Engineer: A bulky tryptophan lies on a strand at the binding site of our target, a nuclear transport factor 2 family protein from Betaproteobacteria.

The target sequence: MGFKRDSGSSADVSLIKALVRNQFESLTWTREKEADWDGFADTFLPGASLFPAARPVKPQTVDQFVDRMKRLRAEGKLATFEETPLGCEIRVFGNVAVAFVACEMLENGSTTTRDVSAAVLVRDHDRWCIVAQAWDSETETRKIPADLAVREAQ

The starting nanobody, numbered sequentially: QVQLVESGGGSVQAGGSLRLSCAASGQTFSIYAMGWFRQAPGKEREGVAALAVGDGDTYYADSVKGRFTVSLDNAKNTVYLQMNSLKPEDTALYYCAAAKEFLFSHLLVEYYDYWGQGTQVTVSA

Predicted complex (target, then binder):
């Protein structure tokens, strides 16, 4: 890669921000229109692991997560869903990166929640991919850091 | 199966306090979250407060933040709702609920699988 040594961290930060935005926006659905499940899955390297907020922790594959979301939609438990990224912090070293991203979710048109995702990323075949992602919810005693609580420009 | 029994409802003047209890029995090992919901006459049932059993995290509707506290007594399989600084708009039938599945929101009625019969809370001006 002719430019990864250069100022690649700035260009790579922009690419990773776009990847993260695309992941979260892919998880938007209505009663009539499914999410972009393939677009969501494409943000991950095959074999990636997901670690939801629930405790005790139960790791999921990307396919397991998608299947669960599809089931929740089909059963009417989560009939509509919008996920919007807020701020993020990204650090890049060569072909590896970490991202710390705040998100806001609107569930069934009425309930807003926030969380923070931590992601590990690799660059493979000139493309950034997530290999692991974990998240936890905002609570009254655990607030999203102020620098992550504002929506960033693309 | 899980059975939920609420108690502690009643009448109180504005500014007063009440403590609701919800005793859970049956297959309680399968519960990820417990929550309190309320329904005023002519309104939809809404989430009030919830607790994630696995880590003890608590979640509150904006309308009750700073006034209500949800807690769990694991030894008694009992969840509590301490309601302080009560207002007439808190008047409702209060339900205890339990969820087998946990995702993003803890106050979403649709997530909850088991429900109690409800206990009435009435707050007079």
């Amino acid at each position: 890669m002719g430019f990864k040594r250069d100022s690649g961290s700035s260009a790579d930060v922009s690419l990773i921000k776009a990847l993260v935005r695309n992941q979260f926006e892919s998880l938007t659905w209505t009663r009539e229109k499914e999410a972009d499940w393939d677009g969501f899955a494409d943000t991950f390297l095959p074999g990636a692991s997901l670690f939801p907020a629930a405790r005790p922790v139960k790791p999921q594959t990307v396919d397991q997560f998608v299947d669960r979301m599809k089931r929740l939609r089909a059963e009417g438990k989560l009939a509509t869903f919008e996920e919007t990224p807020l701020g993020c912090e990204i650090r890049v070293f060569g072909n590896v990166a970490v991202a710390f991203v705040a998100c806001e979710m609107l569930e069934n048109g009425s309930t807003t929640t926030r969380d923070v995702s931590a992601a590990v990323l690799v660059r493979d075949h000139d493309r950034w991919c997530i290999v692991a992602q974990a998240w936890d919810s905002e609570t009254e005693t655990r607030k999203i850091p102020a620098d992550l609580a504002v929506r960033e420009a693309q | 199966q899980v059975q939920l029994v609420e108690s502690g409802g009643g009448s109180v003047q504005a500014g007063g306090s009440l403590r609701l209890s919800c005793a859970a029995s049956g297959q309680t090992f399968s519960i990820y979250a417990m929550g309190w919901f309320r329904q005023a006459p002519g309104k939809e049932r809404e989430g009030v407060a919830a607790l994630a059993v696995g880590d003890g995290d608590t979640y509150y509707a904006d309308s009750v933040k700073g006034r209500f506290t949800v807690s769990l007594d694991n030894a008694k399989n009992t969840v509590y709702l301490q309601m302080n600084s009560l207002k007439p708009e808190d008047t409702a039938l209060y339900y205890c609920a339990a969820a087998k599945e946990f995702l993003f929101s803890h106050l979403l009625v649709e997530y909850y699988d088991y429900w109690g019969q409800g206990t009435q809370v009435t707050v007079s001006a």

How does it sit?

Analyst: Structures and binding effects here are all predictions and may be mistaken. CDR3 reaches the target's F65, M69, F81 and M105, while CDR2 meets its loops. Mutated residues are the binder's, and their partners are the target's. Each candidate is compared with the reference, the best design so far.

Engineer: In CDR3, F104 rests against those four residues and L108 against N108. Does F104W/L108Q improve affinity?

Analyst: Yes, predicted affinity improves, making this the reference. W104 keeps the hydrophobic contacts and hydrogen-bonds to D115, while Q108 bonds to N108 and T111. Both plausibly supply donors that nearby polar groups can use.

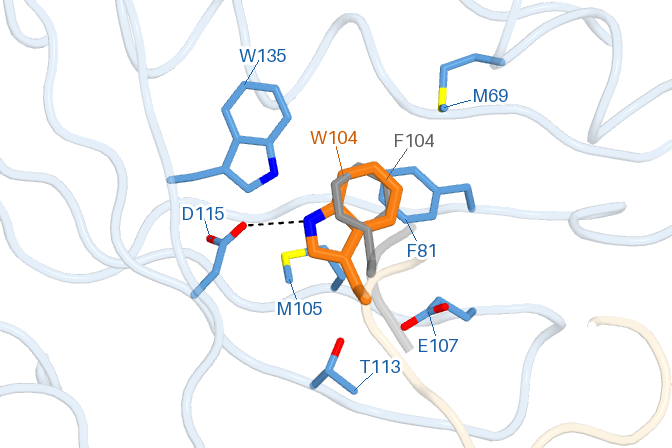
F104W near target M69, F81 and D115, with the old side chain gray, the new orange and target residues blue. Each close-up shows one of several predicted models, with close polar atoms joined by dashes; the text follows the consensus of the predictions, so the two can differ.

Engineer: F102 touches A53, A54 and, through a backbone bond, R68; W104 bonds to D115. What does F102D/W104F do to complex formation?

Analyst: It is predicted to be disfavoured. D102 bonds to A54's backbone but leaves A53, and F104 loses M105 and D115. Giving up the indole may contribute.

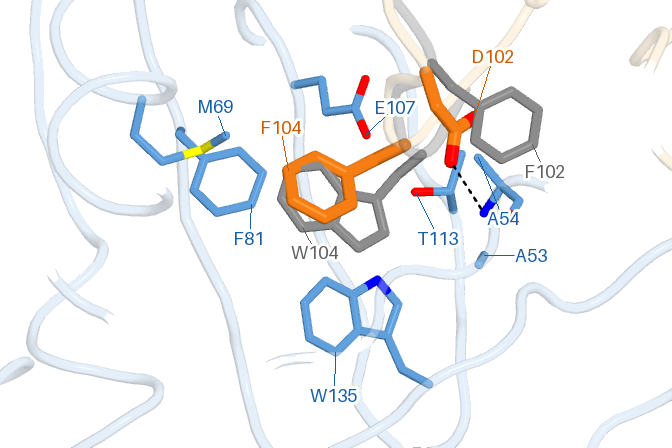
F102D/W104F near target A53, A54 and F81.

Engineer: W104 occupies the hydrophobic pocket; CDR3's Y111 contacts K77 and L78 and bonds to E107. Is W104Y/Y111E better, worse or a tie?

Analyst: Far worse in the prediction, with no reliable binding arrangement. An acid beside E107 could be repelled, though either mutation may be responsible.

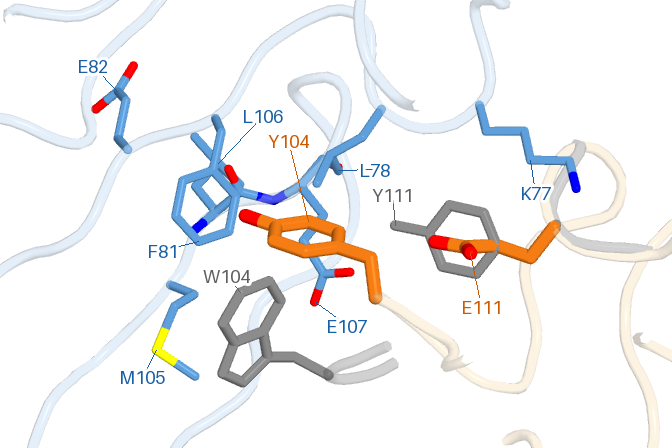
W104Y/Y111E overlaid on the reference pose, near target K77, F81 and E107.

Engineer: CDR1's Y32 touches A54 and bonds to K58, as Y111 does to E107. Is Y32N/Y111F expected to raise affinity?

Analyst: No, a decrease is expected. N32 only grazes R55. F111 stays against K77 and L78 but cannot bond to E107, so the missing hydroxyl may matter.

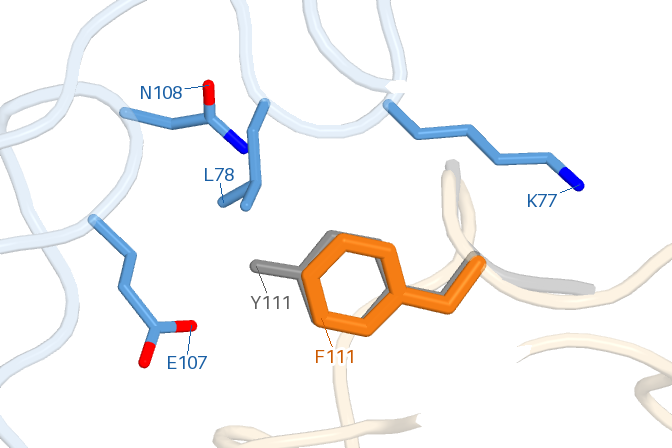
Y111F near target K77, L78 and E107.

Engineer: Y32 meets A54 and K58, and CDR2's Y59 leans on T139. Does Y32W/Y59T strengthen binding?

Analyst: No, predicted affinity is about steady, and the reference stays. W32 trades the K58 bond for contact with R55 and P56, while T59 loses touch. These contacts may be minor, or the changes may cancel.

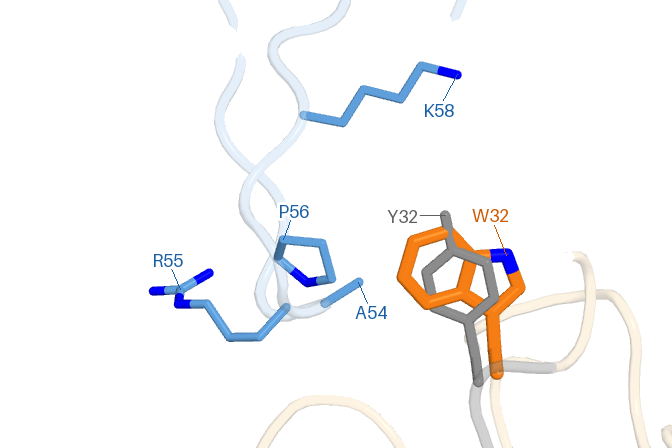
Y32W near target A54, R55, P56 and K58.

Engineer: W104 fills the pocket, while CDR3's E110 just brushes G76 and K77. How does W104N/E110Y affect complex formation?

Analyst: The prediction disfavours it. Y110 gains contact with K77, L78 and E107, but N104 only bonds to E107. Asparagine is probably too small and polar for the pocket.

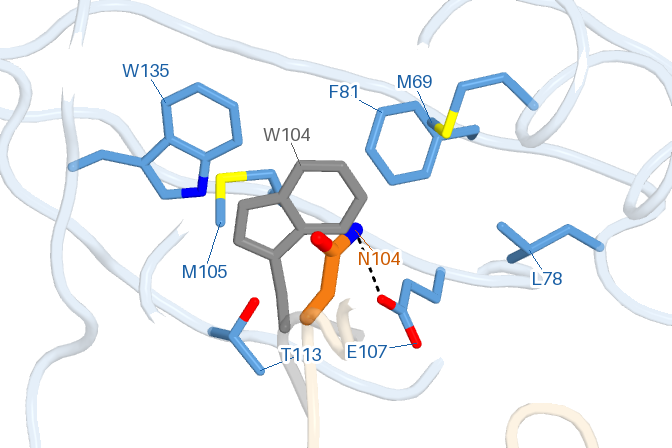
W104N near target M69, F81, M105 and E107.

Engineer: CDR3's S105 bonds to E107 and touches T111; E110 skims G76 and K77. How would you tag S105G/E110R?

Analyst: Predicted far worse, with no dependable pose. Glycine removes a hydroxyl and may loosen the loop, while arginine could repel K77.

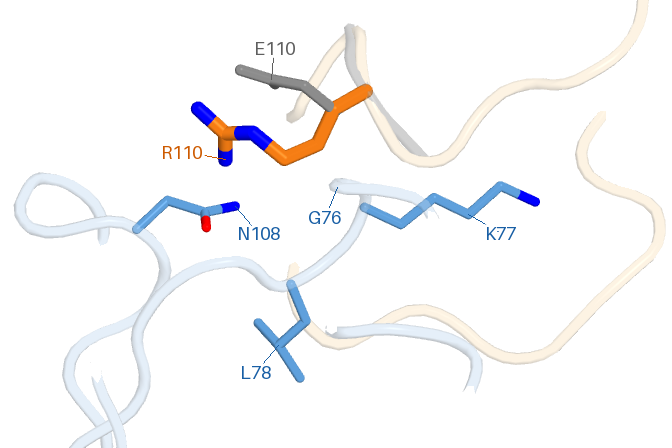
E110R overlaid on the reference pose, near target G76 and K77.

Engineer: Y32 bonds to K58, and F102 covers A53 and A54. Should we expect higher affinity from Y32F/F102P?

Analyst: No, lower affinity is expected. F32 loses the K58 bond, and P102 leaves A53. Proline might also strain CDR3, since W104 packs less against D115.

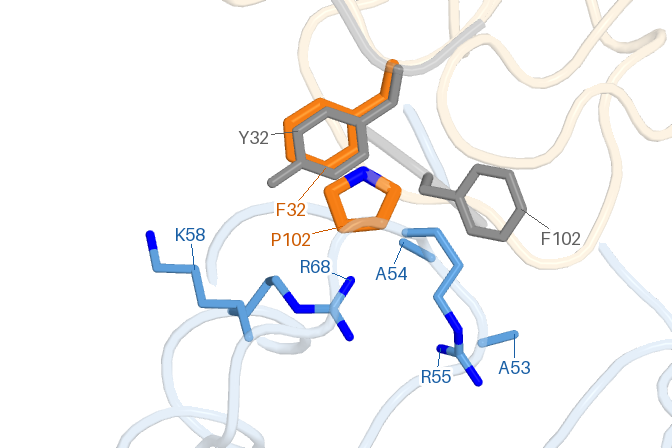
Y32F/F102P near target A53, A54 and K58.

Engineer: F102 lies against A53 and A54, and neighbouring L103 against L72. Does F102Q/L103Y improve affinity?

Analyst: Yes, the modelled affinity improves, giving a new reference. Q102 contacts P52, A54 and R68 and bonds to A54's backbone; Y103 spans L72 and K77. Added reach with polar tips seems to suit this mixed surface, even though Y32's bond to K58 disappears.

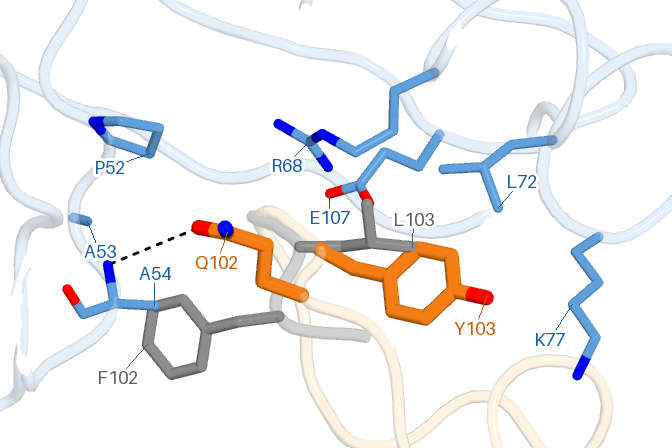
F102Q/L103Y near target P52, A54, R68, L72 and K77.

Engineer: Y32 now touches just A54, while Y111 contacts K77 and bonds to E107. What is the forecast for complex formation with Y32N/Y111L?

Analyst: It is predicted to be less favourable. N32 makes no lasting contact, and L111 keeps K77 but loses E107. That again suggests a useful hydroxyl, though Y32N accompanies both F111 and L111.

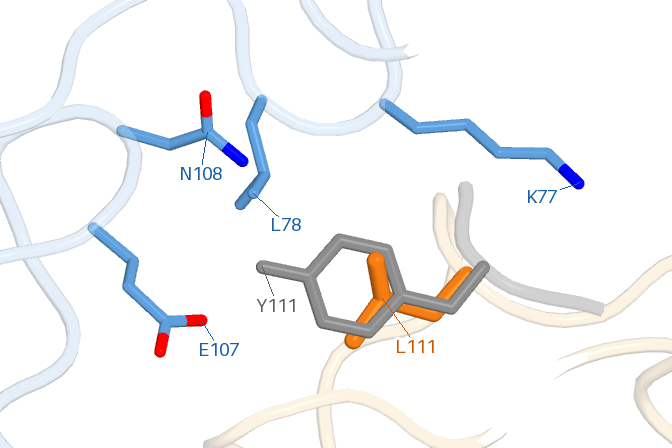
Y111L near target K77 and E107.

Engineer: Y32 rests on A54, and CDR2's G54 hardly reaches R55. Better, worse or tie for Y32F/G54L?

Analyst: Far worse, as computed. L54 settles against R55 and P56, but F32 leaves A54 and the binder's D55 leaves R55. Replacing glycine may distort CDR2, though the contacts hardly explain so large a drop.

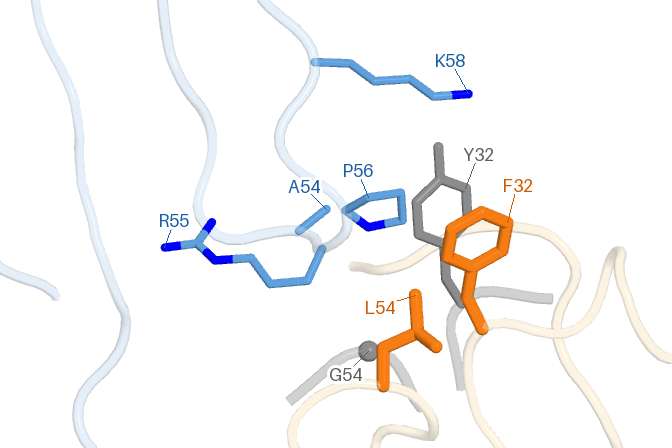
Y32F/G54L near target A54, R55 and P56.

Engineer: In CDR3, K100 has no stable partner, and E110 makes a backbone bond with K77. Is K100L/E110V expected to increase affinity?

Analyst: Yes, an increase is expected, and it becomes the reference. V110 keeps that bond and nestles against K77, perhaps along its hydrocarbon stem. L100 still has no steady contact, so any contribution is probably indirect.

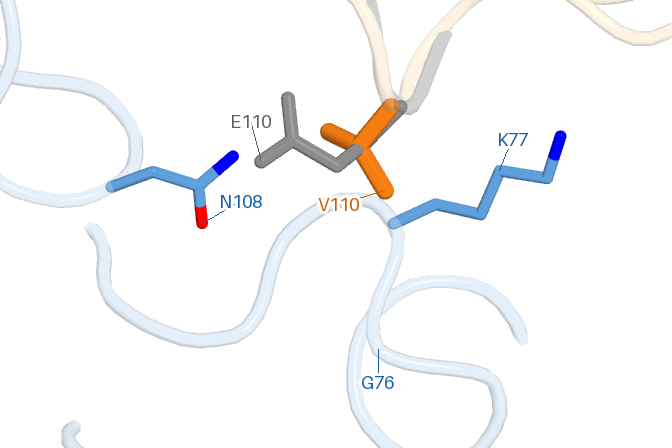
E110V near target G76 and K77.

Engineer: CDR2's D55 touches R55 but sits near the like-charged D136; Q102 engages P52, A54 and R68. Does D55T/Q102L improve binding?

Analyst: No, predicted affinity drops. T55 keeps R55 and removes the charge conflict, but L102 loses the bond to A54 and the packing against P52 and R68. Those losses may outweigh any relief.

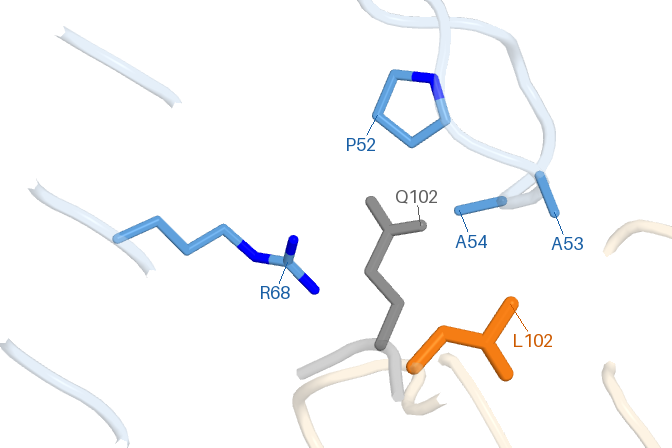
Q102L near target P52, A54 and R68.

Engineer: S105 bonds to E107, and V110 sits against K77. What happens to complex formation with S105Y/V110I?

Analyst: It is predicted to be strongly disfavoured, and no trustworthy pose emerges. Tyrosine may not fit where serine does, but isoleucine's part is unresolved.

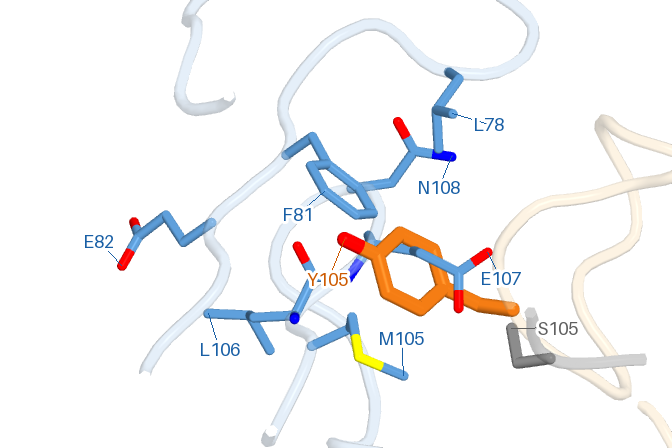
S105Y overlaid on the reference pose, near target F81, M105 and E107.

Engineer: W104 fills the pocket and bonds to D115, while CDR3's Y112 only grazes K77. Which tag fits W104Y/Y112R?

Analyst: Far worse by prediction, with no credible placement. Both W104Y candidates fare this way, suggesting the pocket tolerates tyrosine poorly, although arginine near K77 could also hurt.

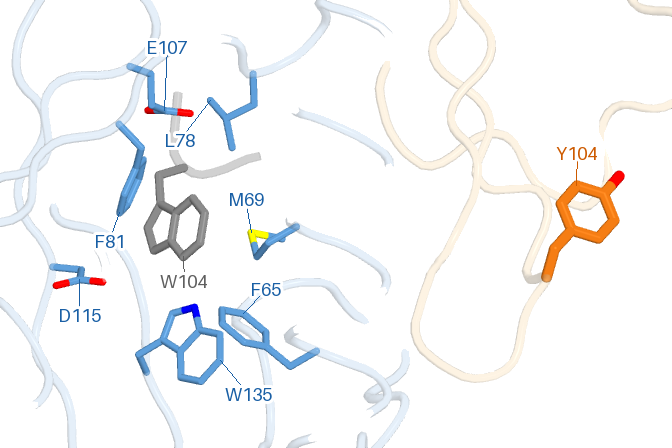
W104Y overlaid on the reference pose, near target F65, F81, D115 and W135.

Engineer: Which design comes out best?

Analyst: The one carrying K100L/F102Q/L103Y/F104W/L108Q/E110V, predicted to bind far better than the start, with a confidently modelled interface.

Its sequence: QVQLVESGGGSVQAGGSLRLSCAASGQTFSIYAMGWFRQAPGKEREGVAALAVGDGDTYYADSVKGRFTVSLDNAKNTVYLQMNSLKPEDTALYYCAAALEQYWSHLQVVYYDYWGQGTQVTVSA

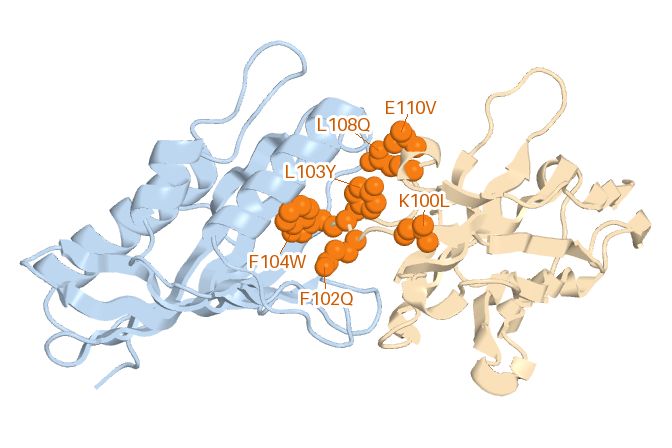
The final complex, with target pale blue, binder pale orange and changed side chains as orange spheres.

Engineer: What does this target want from a binder?

Analyst: The predictions favour a CDR3 anchored by tryptophan at 104, filling the pocket of F65, M69, F81 and M105 while bonding to D115. Around it they favour hydrogen-bonding side chains: glutamine at 102 for A54's backbone, serine at 105 and tyrosine at 111 for E107, and glutamine at 108 for N108. Tyrosine at 103 and valine at 110 pack against K77. The binder's D57, K65, E101 and D113 retain salt bridges, though none is tested.

Every candidate changes two positions, so individual credit is uncertain. Still, the predictions argue against smaller residues at 104, glycine or bulk at 105, losing the tyrosine at 111, leucine at 54, and arginine near the target's K77.